Designing a minibinder against a Caudoviricetes coil containing protein

The target is a coil containing protein from unclassified Caudoviricetes.

Target sequence: MNKLTNAQIAVMKTPAAMEIIANEAYASLAVKLNTTSDLVKQAVESGNENALKMFAQLVTVGINQAASLVE

Starting binder: SIFIFLAKNMTKEQLIDFLSEFFKYQKEKLLEEMKKEIKKLAEEYKGNPEKLIEKVNEFLKEIYKEFEKVEKALEKLKQ

This is the structural model for those sequences.
Amino acid sequence: MNKLTNAQIAVMKTPAAMEIIANEAYASLAVKLNTTSDLVKQAVESGNENALKMFAQLVTVGINQAASLVE
Amino acid sequence: SIFIFLAKNMTKEQLIDFLSEFFKYQKEKLLEEMKKEIKKLAEEYKGNPEKLIEKVNEFLKEIYKEFEKVEKALEKLKQ
Repeated sequence: MNKLTNAQIAVMKTPAAMEIIANEAYASLAVKLNTTSDLVKQAVESGNENALKMFAQLVTVGINQAASLVE
Repeated sequence: SIFIFLAKNMTKEQLIDFLSEFFKYQKEKLLEEMKKEIKKLAEEYKGNPEKLIEKVNEFLKEIYKEFEKVEKALEKLKQ
């Protein structure tokens, strides 16, 4: 069971699943930034300039981590 | 990390599609929170429309700048 099925991926694209995955992504970024996932989430949800910067960091970290494993 | 999990459990094509959808979801949620921030600015600068316009334009400029970085990062993954 090493790959997700198309049905599993479709479930992961639902808003509820996206929110769960987002919370896991905040936790991953929090480790990188040596802070808590609650503070990362608070920053992202602030709606100000800090939210934009935190979002950009999330994308950068996520893409870099994913790219390191994809042939 | 959730990104490592996704990378190990999807084909490259599935991963690119999913991350596009995921970051689009995040962008839309972020835009909803930013609308609330703009409404707060409108209340704060009620009676000073020139200053309000200045603040909103500065905020929109930063929004487009950061979103461009995201799109460039996604394009790099496709290569």

All structures and binding effects here are computed predictions, not experimental measurements.

1. The I63Y mutant is less likely to bind, by the model, than the starting design. Binder Ile63, in helix 3, rests against target Leu52. With tyrosine there is no reliable model of the complex, so poor fit of the larger ring is only a guess. The starting design remains the current lead.

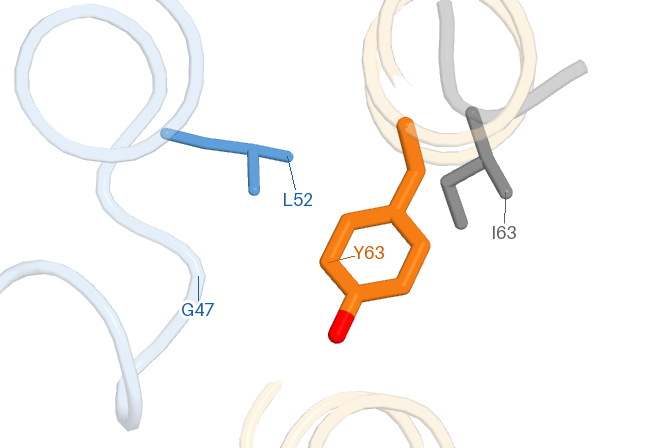
I63Y near target Gly47 and Leu52, with the old side chain gray, the new one orange and target residues blue. Dashes in these pictures mark polar contacts in a single prediction; the text goes by what most predictions agree on, which may be fewer bonds.

2. Q26I is expected to give a stronger binder and becomes the current lead. In helix 2, glutamine touches target Phe55, whereas isoleucine reaches both Phe55 and Val59. A branched hydrocarbon probably suits this nonpolar patch better than an amide, although contacts also change elsewhere.

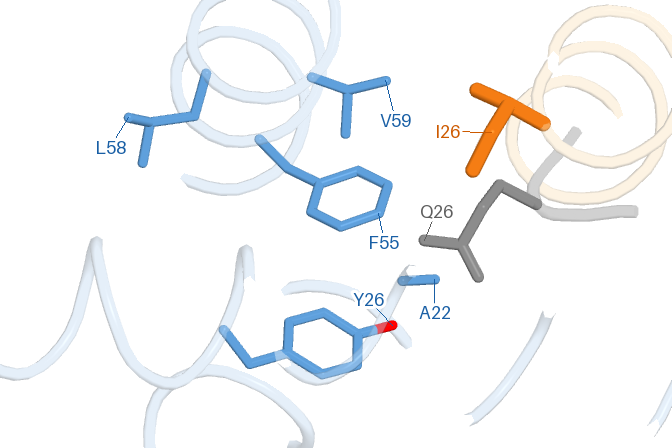
Q26I with target Phe55, Leu58 and Val59.

3. With L77K, a weaker binder is expected, so leucine stays. Near the end of helix 3, it lies against target Ala67, Val70 and Glu71. Lysine loses Val70 and forms no salt bridge with Glu71, suggesting that it gives up nonpolar packing for little return.

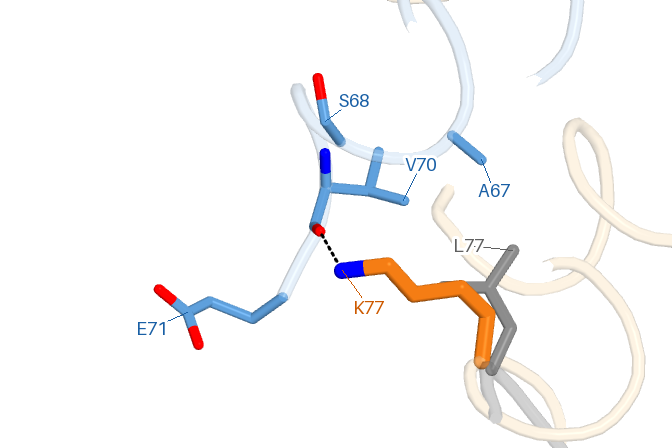
L77K with target Ala67, Val70 and Glu71.

4. A7E makes the design far less likely to bind, by the model, and is dropped. Binder Ala7, in helix 1, sits against target Ala66 and Leu69. The mutant cannot be placed on the target with confidence; plausibly, this nonpolar spot cannot take a longer, charged side chain.

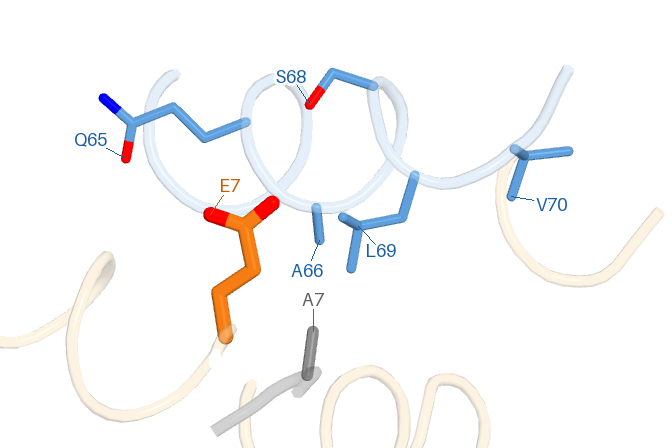
A7E with target Gln65, Ala66 and Leu69.

5. The E33G mutant is more likely to bind, by the model, and takes over as the current lead. Glutamate in helix 2 contacts target Glu45 and Leu52, while glycine only grazes Val44, Gly47 and Leu52. Binder Leu30 also regains contact with target Leu52. Removing a bulky acid beside a target acid may let the helix settle more comfortably.

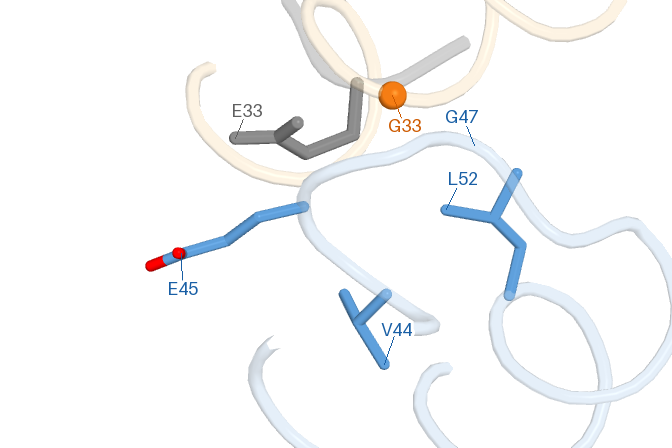
E33G with target Val44, Glu45, Gly47 and Leu52.

6. E37D leaves the expected binding about the same. Binder Glu37, in helix 2, lies against the like-charged target Glu49; the shorter aspartate meets Gly47 instead. Any relief from repulsion may be offset elsewhere, as binder Ile26 loses target Val59. Glutamate is retained.

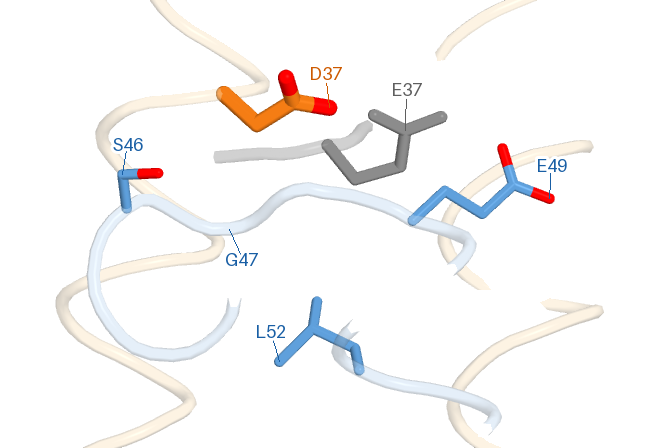
E37D with target Gly47 and Glu49.

7. A much weaker binder is expected from F22Q, which is discarded. Binder Phe22, in helix 2, nestles among target Met18, Ile21 and Ile63. Glutamine keeps the first two and hydrogen-bonds to the Met18 backbone, but the binder shifts, and its Ala7 and Leu15 lose target Ala66 and Val70, respectively. The polar bond apparently cannot substitute for a ring in this hydrophobic cluster.

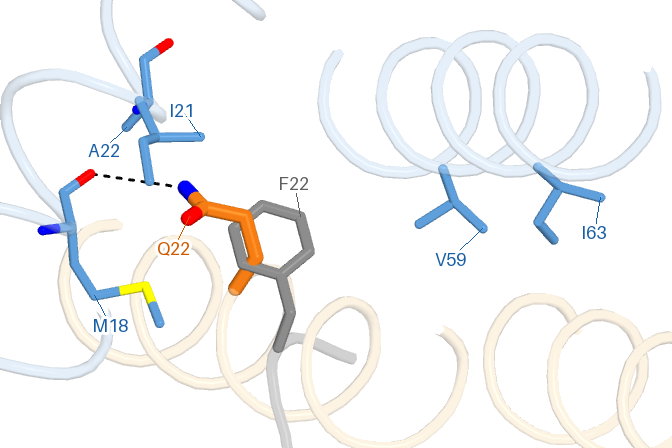
F22Q with target Met18, Ile21 and Ile63.

8. The L77M mutant is less likely to bind, by the model, and is set aside. Of leucine's target partners, Ala67, Val70 and Glu71, methionine keeps only Ala67. Both lysine and methionine lose Val70, which suggests that leucine's branched shape matters beyond its hydrophobicity.

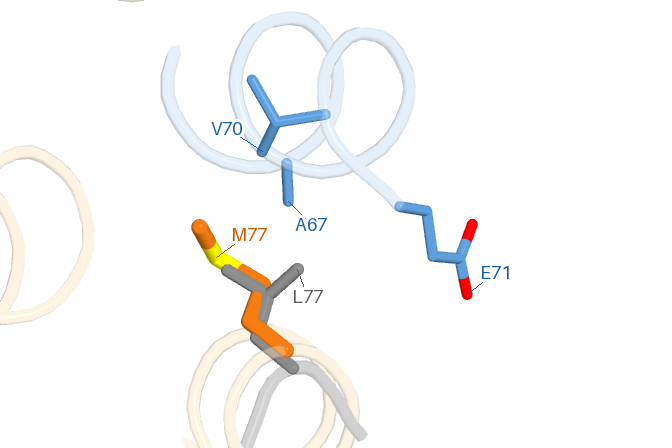
L77M with target Ala67, Val70 and Glu71.

9. K29Y is expected to weaken the binder and is not kept. Lysine in helix 2 forms salt bridges with target Glu19 and Glu45. Tyrosine trades these for hydrogen bonds to target Tyr26 and Glu45, and packing that extends to Val44 and Phe55. Meanwhile, binder Tyr25 loses its hydrogen bond to target Glu19, and binder Leu30 loses target Leu52. The ring may fit only at its neighbours' expense.

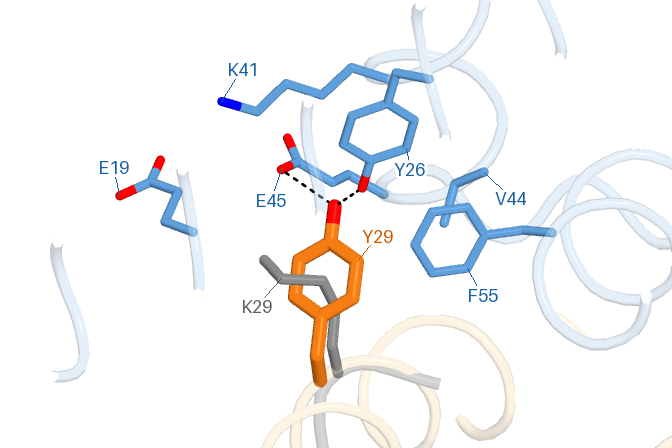
K29Y with target Glu19, Tyr26, Val44, Glu45 and Phe55.

10. By the model, E37I is about as likely to bind as the current lead, which stands. Isoleucine removes the like-charge pairing with target Glu49 and spreads across Gly47, Asn48, Glu49 and Leu52. These contacts look favorable and do not explain the lack of gain.

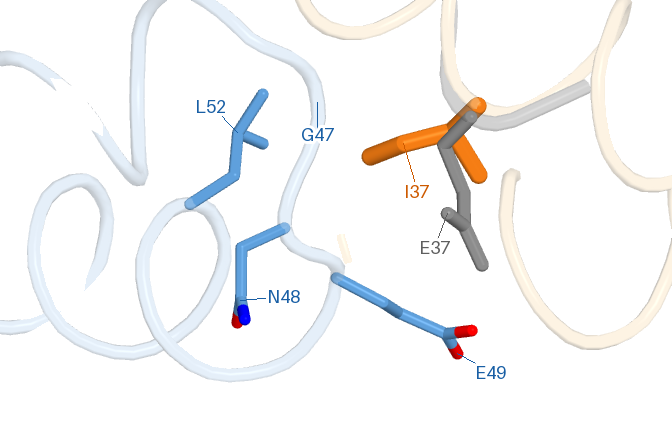
E37I with target Gly47, Asn48, Glu49 and Leu52.

11. The charge reversal K29E is expected to bind about equally well, and lysine stays. The salt bridges to target Glu19 and Glu45 give way to a hydrogen bond with target Tyr26 and a like charge near Glu45. Those bridges therefore seem dispensable, and their loss alone is unlikely to explain K29Y.

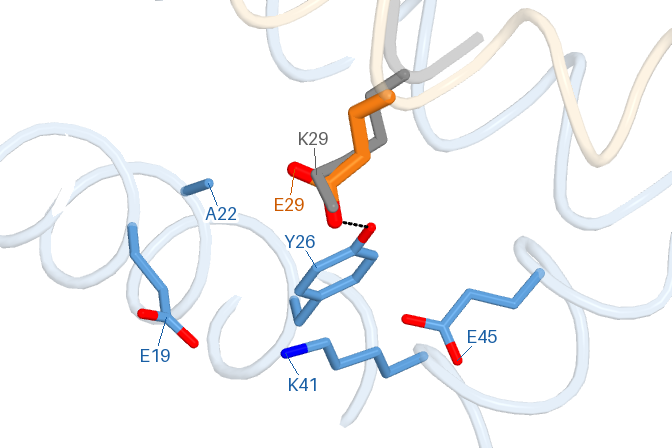
K29E with target Glu19, Tyr26 and Glu45.

12. The double mutant Q14Y/L15N is far less likely to bind, by the model, and is rejected. Early in helix 2, binder Gln14 touches target Ile9, and binder Leu15 touches target Ala66 and Val70. No dependable arrangement emerges for the mutant. Added bulk at 14 or added polarity at 15 could be responsible, but the replacements cannot be judged separately.

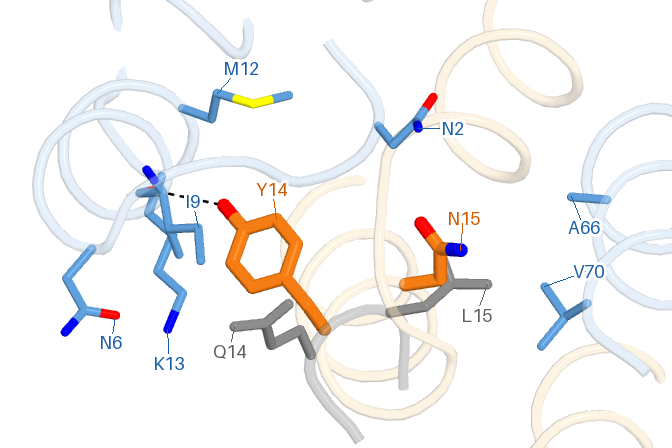
Q14Y/L15N with target Ile9, Ala66 and Val70.

13. Together, I63M/A73I are expected to make a stronger binder, and both enter the current lead. In helix 3, methionine keeps isoleucine's contacts with target Leu52 and Lys53. Alanine at 73 only brushes target Asn64 and Ala67, while isoleucine packs against Asn64. Better filling of the interface is a plausible reason, though neither replacement can take sole credit.

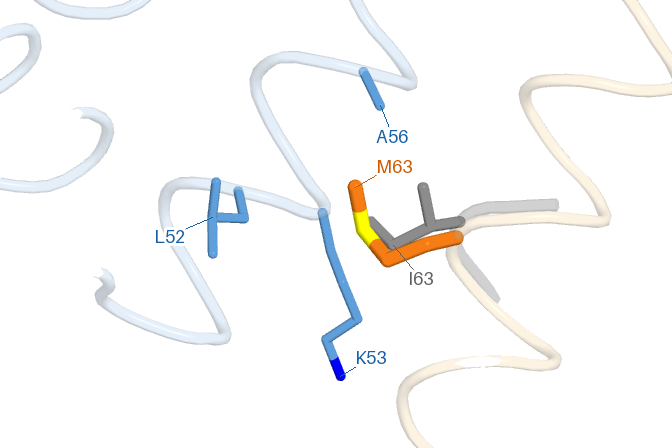
I63M with target Leu52, Lys53 and Ala56.

14. With E37H, expected binding hardly changes, and the current lead is kept. Histidine touches target Gly47 and Glu49 as glutamate does, removes the like charge and hydrogen-bonds to the Gly47 backbone. Binder Lys40 loses its own bond to that backbone, so one interaction may simply replace another.

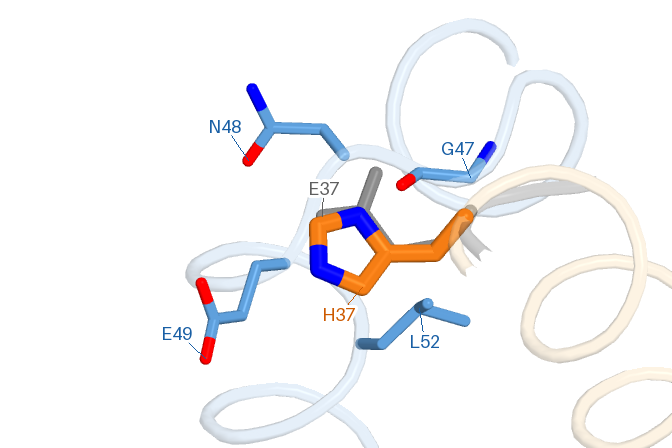
E37H with target Gly47 and Glu49.

15. F3L makes the design more likely to bind, by the model, and is carried forward. In the current lead, this helix 1 phenylalanine touches only target Gly62; leucine reaches target Ile21 and Ile63 as well. Binder Ile2 also gains packing with target Ile20 and Glu24, and a backbone hydrogen bond to the latter. The smaller side chain may seat the start of the helix better.

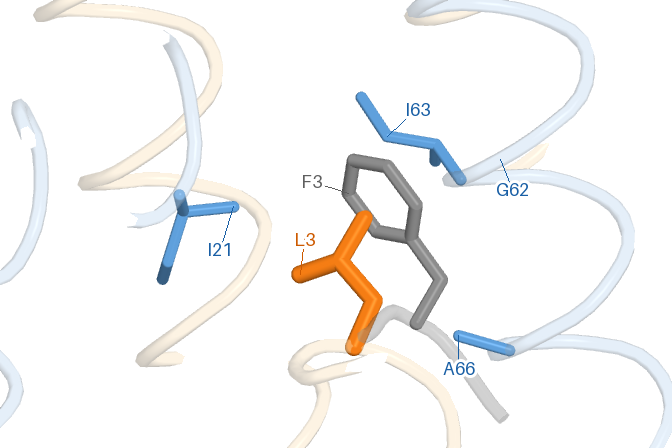
F3L with target Ile21, Gly62 and Ile63.

16. The E62Q mutant is expected to be neither clearly stronger nor weaker, and is not adopted. Glutamate in helix 3 forms a salt bridge with target Lys53 but lies near target Glu49. Glutamine hydrogen-bonds to Lys53 instead, so reduced attraction and relieved repulsion may roughly cancel.

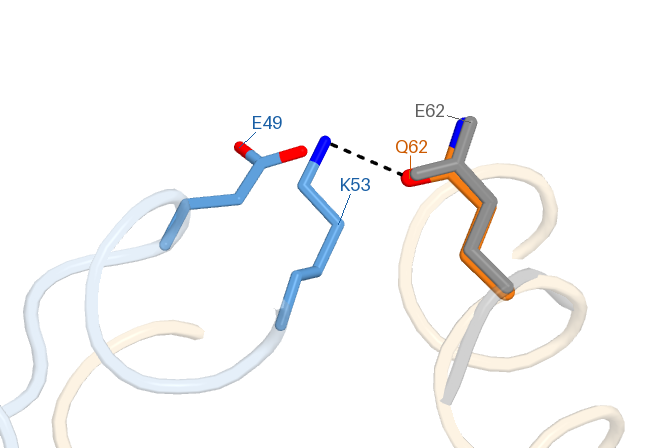
E62Q with target Glu49 and Lys53.

The best design is mutant 15, carrying F3L/Q26I/E33G/I63M/A73I. It is expected to be a much stronger binder than the starting design, and its interface is predicted with confidence.

Final binder: SILIFLAKNMTKEQLIDFLSEFFKYIKEKLLEGMKKEIKKLAEEYKGNPEKLIEKVNEFLKEMYKEFEKVEKILEKLKQ

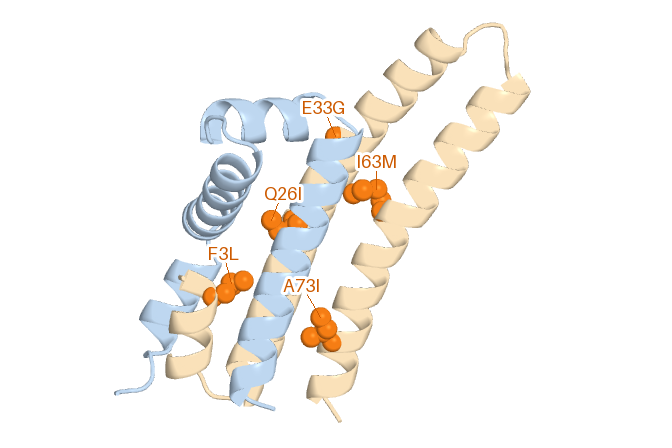
The final complex, with the target pale blue, the binder pale orange and side chains that differ from the start as orange spheres.

Against this target, the predictions favor nonpolar side chains of suitable shape on all three binder helices. In helix 1, they favor leucine at 3, facing target Ile21, Gly62 and Ile63, and a small alanine at 7, facing target Ala66 and Leu69. In helix 2, they favor phenylalanine at 22, against target Met18 and Ile21, isoleucine at 26, against target Phe55 and Val59, and glycine over glutamate at 33. In helix 3, they favor leucine at 77, reaching target Val70, and methionine at 63 with isoleucine at 73, tested only as a pair.

The predictions argue against glutamate at binder position 7, glutamine at 22, tyrosine at 29 or 63, lysine or methionine at 77, and the Q14Y/L15N pair. Reversing the charge at 29, or removing it at 37 or 62, makes little predicted difference, suggesting that hydrophobic fit matters more here than charge matching.